Recognition of ribonuclease VapC by a helical minibinder

The binder covers a largely helical surface of ribonuclease VapC from Betaproteobacteria, where the rings of tyrosine, proline, histidine and phenylalanine lie among basic and acidic side chains. All structures and outcomes described here are model predictions, not experimental results.

Target sequence: MGLVVIDTNVVLDLFVFDDPAVAPLRAALVESRVAWIATEAMREELRRVLDYPHLARRLGATGADVVLADFDRHTRRVEPADKAPFTCRDPDDQRFIDLAVAHGAALLSKDAQVLALARRLVRVGVRVTRSWAPPTEEVGT

Starting binder, 71 residues: QSEEEYEESFIEEIQNDPSLGTFRGVKAKLKQLIREAEAAGNQDALEEYREMLLYAKTAGTPEQLIERIRQ

Computed backbone of the complex, before any changes:
Amino acid sequence: MGLVVIDTNVVLDLFVFDDPAVAPLRAALVESRVAWIATEAMREELRRVLDYPHLARRLGATGADVVLADFDRHTRRVEPADKAPFTCRDPDDQRFIDLAVAHGAALLSKDAQVLALARRLVRVGVRVTRSWAPPTEEVGT
Amino acid sequence: QSEEEYEESFIEEIQNDPSLGTFRGVKAKLKQLIREAEAAGNQDALEEYREMLLYAKTAGTPEQLIERIRQ
């Protein structure tokens, strides 16, 4: 069972926008084919983002609590990682890179600044992709 | 000023300004609007533009950004 780190925008696709592209990720999480790791700081970032006006209006009075409960149910909470030797130009994404490098986890991100590091990250065992899809020969056979 | 007014005003500007047809230009405009909202003490606008910038990090085109804002 592989480890994944998921950035905040992909979390929103998963639990708020229900983007069709995340359906394979959702299935893999529900079936325990991947383990999603996250730090408390990542949860706090999600909580702050859910208070933004458009998301708050879309979610209504209790919807943010439901999203956070879904996050808590699907994540394994871990300690924050030391800074990786790779620096993202978007400082908001550095903590996701650091955690993925420390655990050798796949990193799900649609941020162009994170994707710009993809070739360097793969050399230390961190695959960066916009969406999760099972590799044909790596999915539990 | 409601959230919908800030959203529709920004969408109208993207659609009507050819310089905002590039995604780099859209992000630069949002950063400018954030600075202006900070200077004016306009917290409602500030939070709206910060949210739009969040979506702009992952949108590939101005059209995709507009779709996310309207969801």
């Amino acid at each position: 069972m592989g480890l994944v780190v998921i950035d905040t925008n992909v979390v929103l696709d998963l639990f708020v926008f229900d983007d069709p592209a995340v359906a394979p990720l959702r299935a893999a999480l529900v079936e325990s084919r991947v383990a999603w790791i996250a730090t408390e700081a990542m949860r706090e970032e999600l909580r702050r983002v859910l208070d933004y006006p458009h998301l708050a209006r879309r979610l209504g009075a209790t919807g943010a609590d439901v999203v956070l409960a879904d996050f808590d149910r699907h994540t394994r909470r871990v300690e924050p990682a030391d800074k990786a030797p790779f620096t993202c130009r978007d400082p908001d994404d550095q903590r996701f890179i650091d955690l993925a490098v420390a655990h050798g986890a796949a990193l799900l991100s649609k941020d162009a600044q994170v994707l710009a590091l993809a070739r360097r990250l793969v050399r230390v065992g961190v695959r960066v992709t916009r969406s999760w899809a099972p590799p044909t020969e790596e999915v539990g056979t | 000023q409601s959230e919908e007014e800030y959203e529709e005003s920004f969408i109208e500007e993207i659609q009507n300004d050819p310089s905002l047809g590039t995604f780099r230009g859209v992000k630069a405009k949002l950063k400018q609007l954030i600075r202006e909202a900070e200077a004016a003490g306009n917290q409602d606008a500030l939070e709206e533009y910060r949210e739009m910038l969040l979506y702009a990090k992952t949108a590939g085109t101005p059209e995709q950004l507009i779709e996310r804002i309207r969801q």

The binder's third helix lies across target Tyr52, Pro53 and His54 and extends to Asn9, Asp90 and Lys110. Its first helix faces target Arg57, while its fourth helix and tail meet target Asp13, Phe17 and Arg58. Each mutant is made from, and compared with, the working design: the best sequence so far, initially the starting binder.

1. With glutamate 7 to aspartate, leucine 54 to alanine and tyrosine 55 to phenylalanine, the binder's predicted hold on the target loosens greatly. Originally, binder Glu7 bonds to target His54 and Arg57, Leu54 rests on target Asn9, Val49 and Tyr52, and Tyr55 meets target Phe17 and His54. The mutant cannot be placed reliably. Shortened side chains may fail to reach their partners, but no single mutation can be blamed.

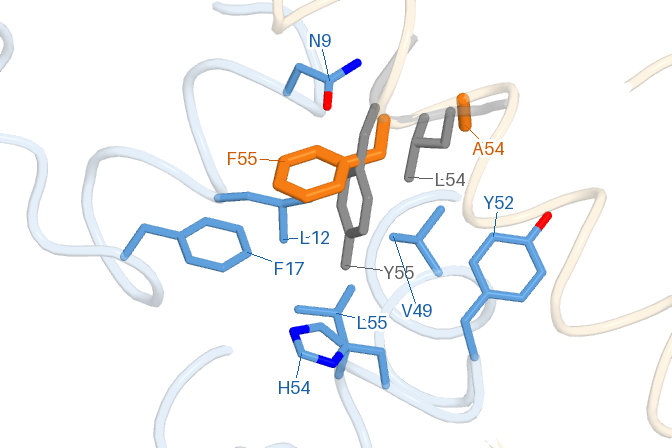
Tyrosine 55 to phenylalanine and leucine 54 to alanine, overlaid on the earlier pose, with old side chains gray, new ones orange and target residues, including Phe17, Tyr52 and His54, blue. In every panel, a dashed line is a polar contact in that particular model; the text goes by what most predictions agree on, which may be fewer bonds.

2. With glutamate 3 to lysine and lysine 57 to glycine, the binder likely ranks far below the working design. No dependable pose emerges. Both original residues form salt bridges, Glu3 with target Arg57 and Lys57 with target Asp90 and Asp92. Reversing one charge and deleting the other plausibly spoils this pairing, and glycine may also destabilize the helix.

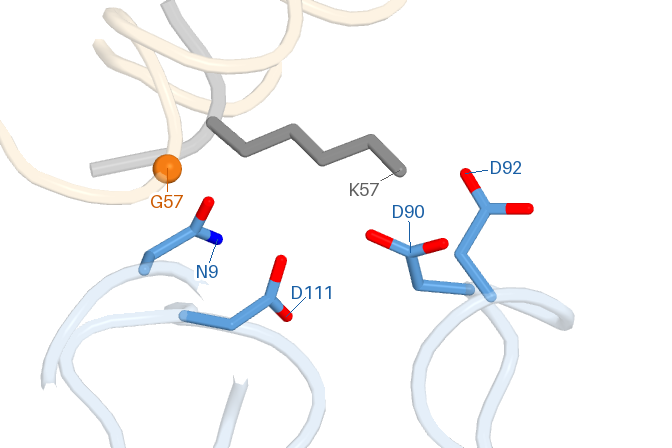
Lysine 57 to glycine, with target Asn9, Asp90, Asp92 and Asp111.

3. When glutamate 7 to lysine and glutamate 51 to leucine are introduced, predicted binding declines sharply. Binder Glu51 ordinarily lies against target Tyr52, Pro53 and His54 and hydrogen-bonds to the backbone of target His54 and Leu55. A leucine side chain cannot make those bonds, and Lys7 may repel target Arg57, although the mutant's placement is uncertain.

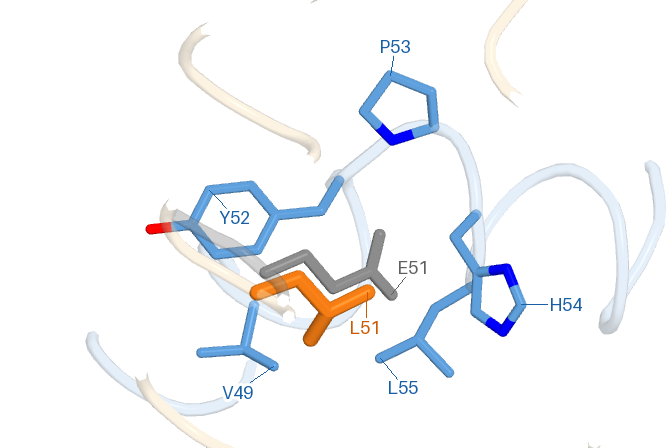
Glutamate 51 to leucine, with target Val49 and Tyr52 through Leu55.

4. Glutamate 48 to leucine may leave the binder about as potent as the working design in predicted binding. Either side chain rests on target Pro53, suggesting that this contact needs no charge. Binder Tyr55 gains a hydrogen bond to target His54 without evident benefit, and the mutation is not kept.

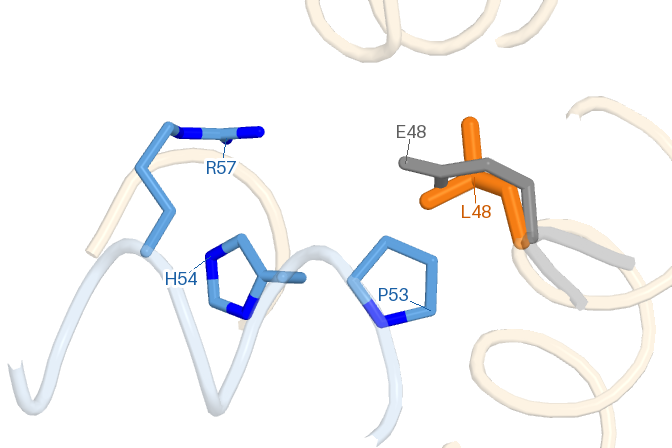
Glutamate 48 to leucine, with target Pro53, His54 and Arg57.

5. For glutamate 51 to leucine alone, the computed result is much weaker binding. This mutation suffices to leave the binder without a credible pose. Leucine offers similar bulk, so the likely loss is the carboxylate, which accepts hydrogen bonds from the backbone of target His54 and Leu55.

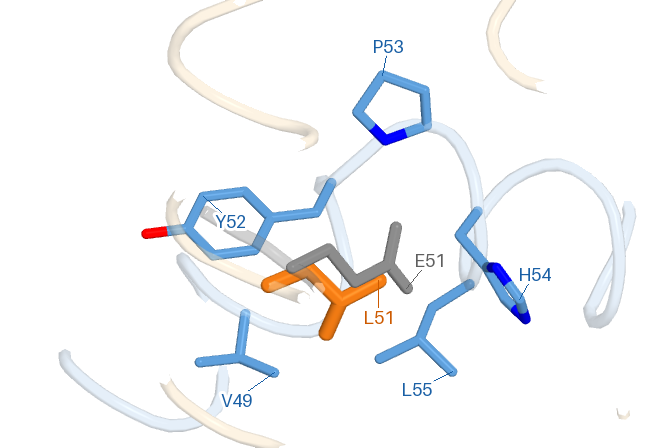
Glutamate 51 to leucine, beside target Tyr52, Pro53, His54 and Leu55.

6. With glutamate 3 to serine, glutamate 51 to leucine and threonine 58 to glutamine, the modelled hold loosens. The mutations remove the acid paired with target Arg57 and enlarge the side chain against target Asn9 and Lys110. The pose is unresolved, and losing binder Glu51 could alone account for the decline.

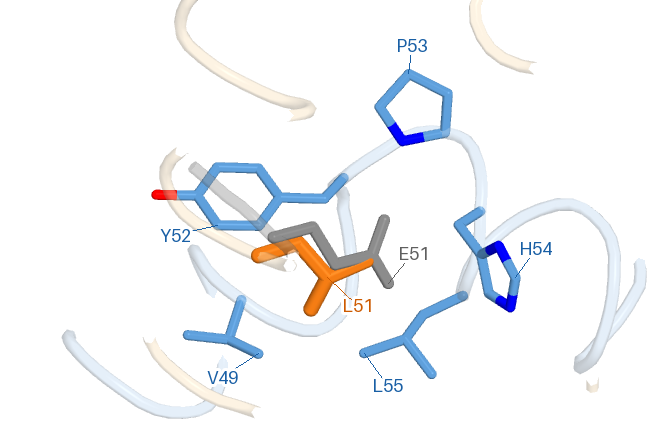
Glutamate 51 to leucine, near target Val49, Tyr52 and His54.

7. With isoleucine 69 to glutamine, the binder likely ranks alongside the working design. Binder Ile69 hydrogen-bonds to target His54 through its backbone, whereas Gln69 both bonds to and leans against that histidine. Elsewhere, binder Glu7 loses its salt bridge to target Arg57, and Glu3 and Glu48 part from target Pro53. Gains and losses may cancel, and Ile69 stays.

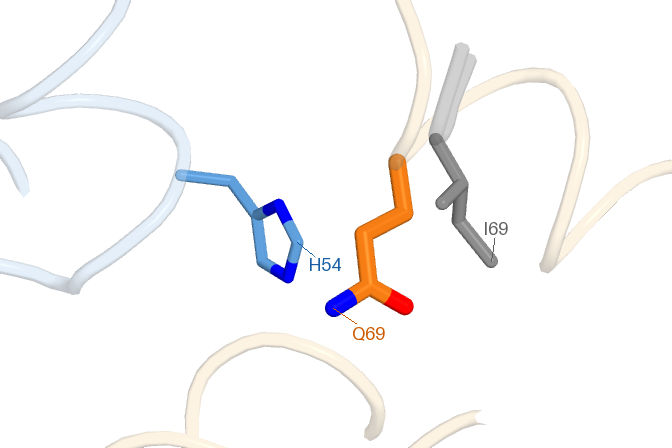
Isoleucine 69 to glutamine, with target His54.

8. When glutamate 47 to phenylalanine, threonine 58 to phenylalanine and isoleucine 69 to glutamine are introduced, predicted binding declines steeply. Gln69 is tolerated alone, so suspicion falls on the new rings. Binder Phe47 might crowd target Pro53, or Phe58 target Asn9 and Lys110, but there is no trustworthy pose to decide the matter.

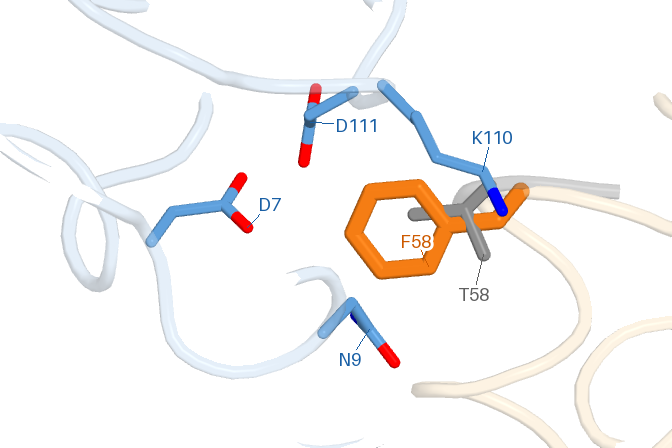
Threonine 58 to phenylalanine, overlaid on the earlier pose, with target Asp7, Asn9, Lys110 and Asp111.

9. Threonine 58 to alanine is predicted to render the binder far more potent at binding the target. Alanine touches target Asn9 and Lys110 just as threonine does, so the contacts do not explain the gain. A small side chain may seat more easily, and alanine favors a helix more than beta-branched threonine does. This mutant becomes the working design.

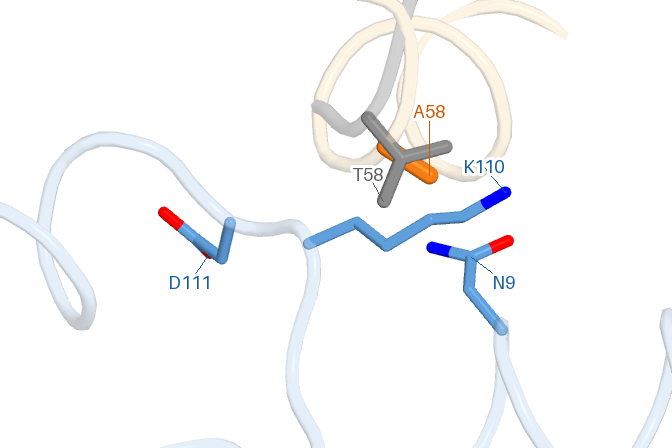
Threonine 58 to alanine, with target Asn9, Lys110 and Asp111.

10. For glutamate 3 to tyrosine with isoleucine 69 to valine, computed binding is essentially unaltered. Binder Tyr3 retains contact with target Pro53 but forfeits the salt bridge to Arg57. Binder Val69 makes a backbone hydrogen bond to target His54, which Ile69 now only grazes. The effects may be small or offsetting, and neither mutation is kept.

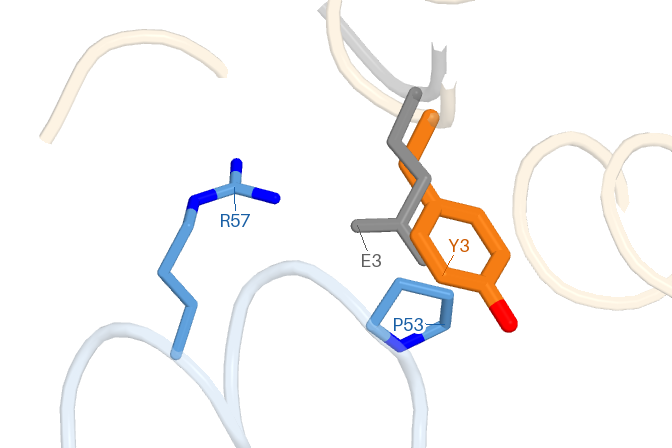
Glutamate 3 to tyrosine, with target Pro53 and Arg57.

11. With arginine 50 to threonine and glutamate 51 to valine, the predicted hold loosens. Binder Thr50 still meets target Tyr52, but Val51 gives up target Pro53 and both hydrogen bonds to the target backbone. Binder Leu54 also leaves target Tyr52. New contacts from binder Glu47 and Tyr55 apparently fail to compensate.

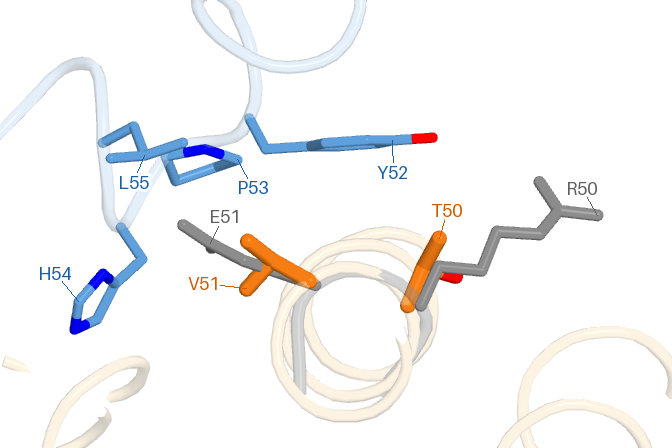
Glutamate 51 to valine and arginine 50 to threonine, with target Tyr52 through Leu55.

12. With glutamine 71 to lysine, the binder likely ranks below the working design. Its terminal residue keeps a backbone hydrogen bond to target Arg58 but no longer lies against target Phe17. The lost packing, or a positive charge near the arginine, may be responsible.

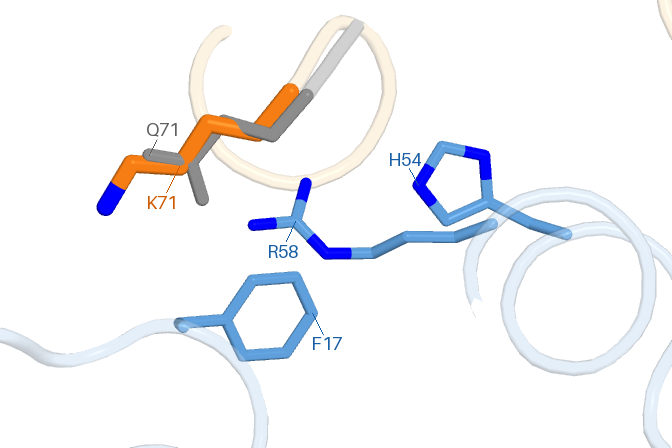
Glutamine 71 to lysine, with target Phe17, His54 and Arg58.

13. When glutamate 3 to serine and tyrosine 55 to phenylalanine are introduced, predicted binding improves greatly. Binder Phe55 retains target Phe17 and His54 and adds target Leu55, a largely nonpolar setting that may suit a ring without a hydroxyl. Binder Ser3 hydrogen-bonds to target Arg57, while binder Glu4 takes over the salt bridge. Both mutations are carried forward, with the credit unresolved. Each also appears in a poorer mutant (1 or 6), a caution against judging a mutation by its company.

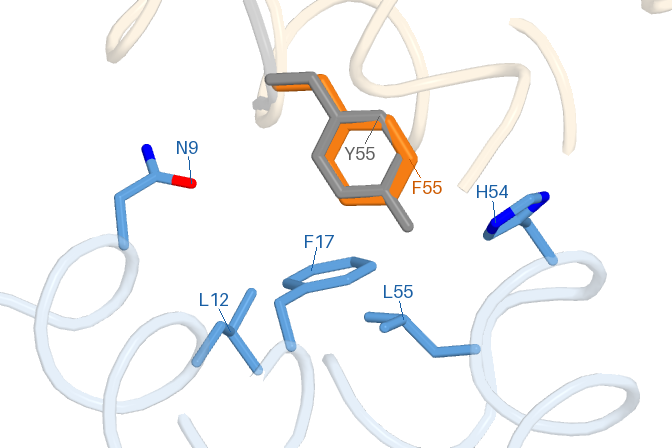
Tyrosine 55 to phenylalanine, with target Phe17, His54 and Leu55.

14. Glutamate 48 to phenylalanine with glutamine 71 to isoleucine may render the binder far less potent in modelled binding. Binder Phe48 only brushes target Pro53, and Ile71 keeps its backbone bond to target Arg58 but loses Phe17. Binder Ile69 loses a hydrogen bond to target His54, although Ser3 gains target Pro53. Greater hydrophobicity thus brings no better packing at either mutated site.

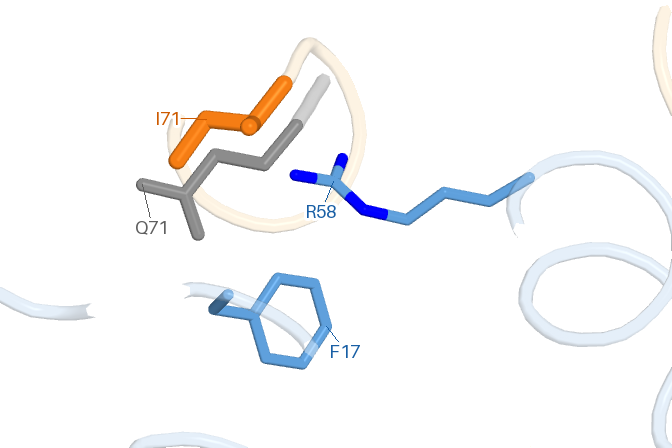
Glutamine 71 to isoleucine, with target Phe17 and Arg58.

15. For phenylalanine 23 to isoleucine, glutamate 47 to glutamine and alanine 59 to phenylalanine, the computed result is tighter binding. Binder Gln47 adds target Tyr52 to the existing Pro53 contact, perhaps because a neutral amide lies more readily against a ring. Binder Phe59 just reaches target Lys110, and position 23 has no consistent target contact before or after. All three join the working design, their separate effects unknown.

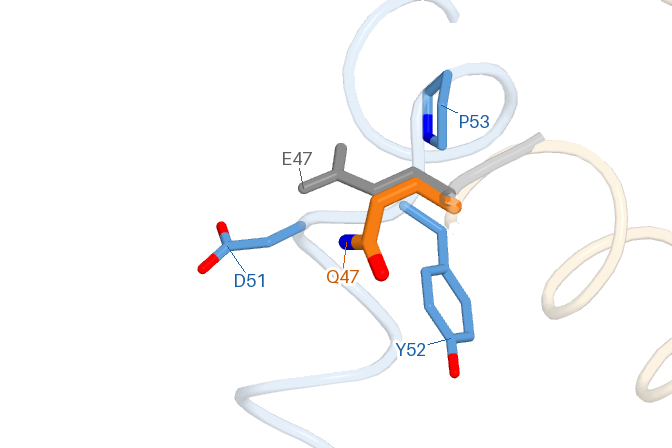
Glutamate 47 to glutamine, with target Asp51, Tyr52 and Pro53.

16. With glutamate 4 to tyrosine, glutamate 51 to leucine and phenylalanine 55 to isoleucine, the predicted hold loosens greatly. Binder Tyr4 preserves contact with target Arg57. Leu51 still packs but loses the hydrogen bonds to the target backbone, while Ile55 leaves target His54 and Leu55 and merely skims Asn9 and Phe17. Both the polar anchoring and the aromatic packing appear compromised.

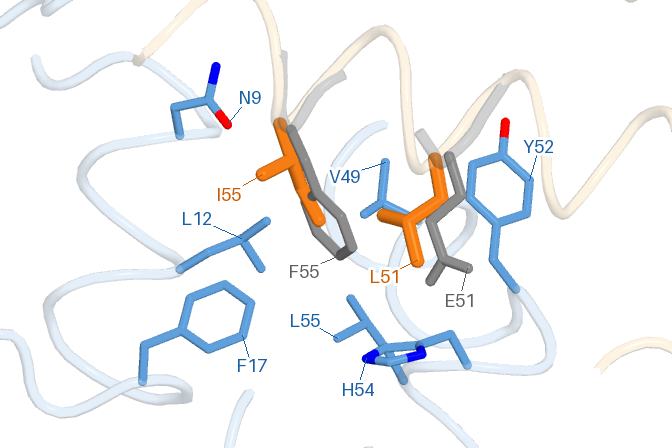
Glutamate 51 to leucine and phenylalanine 55 to isoleucine, with target Phe17, Tyr52, His54 and Leu55.

17. With glutamate 4 to tyrosine and alanine 58 to isoleucine, the binder likely ranks below the working design. Binder residue 4 shifts from target Arg57 to Pro53 and His54, and binder Ser3 and Glu7 lose their bonds to that arginine. Ile58 keeps alanine's partners, target Asn9 and Lys110. Either the disrupted polar network or the branched bulk could explain the decline.

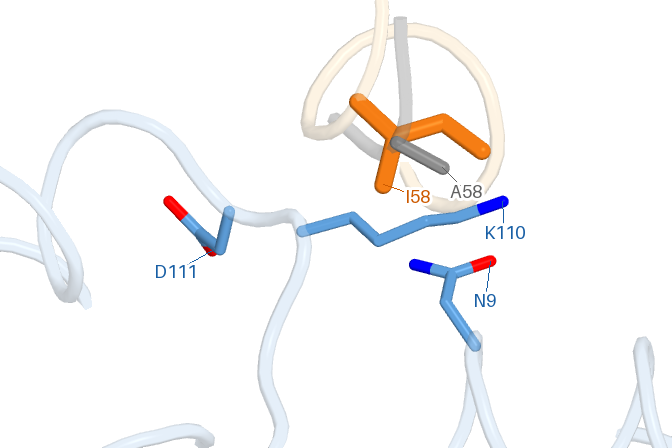
Alanine 58 to isoleucine, with target Asn9, Lys110 and Asp111.

The best design overall is mutant 15, which differs from the start by Ser3, Ile23, Gln47, Phe55, Ala58 and Phe59. Its interface is modelled with confidence, and its predicted binding is far better than the starting binder's.

Final sequence: QSSEEYEESFIEEIQNDPSLGTIRGVKAKLKQLIREAEAAGNQDALQEYREMLLFAKAFGTPEQLIERIRQ

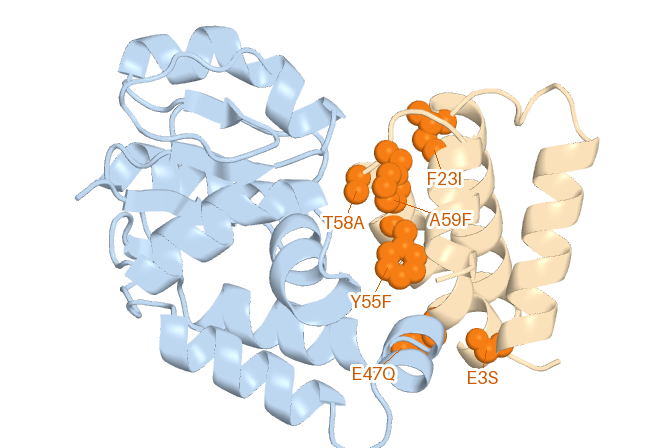
The final complex, with the target pale blue, the binder pale orange and side chains that differ from the start as orange spheres.

The predictions favor an interface carried by the binder's third helix. Single mutations give the clearest guidance: glutamate at 51 to accept hydrogen bonds from the backbone of target His54 and Leu55, and a small alanine at 58 against target Asn9 and Lys110. Combined mutations suggest phenylalanine at 55 among target Phe17, His54 and Leu55, leucine at 54 and glutamine at 47 against target Tyr52, and lysine at 57 opposite target Asp90.

On the flanks, the models favor polar or acidic partners for target Arg57, supplied by binder Ser3, Glu4 and Glu7. They also prefer glutamine at binder position 71, although its contact with target Phe17 is absent from the final model. Binder Arg68 pairs with target Asp13 but is untested, while positions 48 and 69 tolerate some change. The predictions argue against hydrophobic replacements for binder Glu51 and lysine at 71 and, less directly, against bulk at 58, loss of the ring at 55 and positive charge facing target Arg57.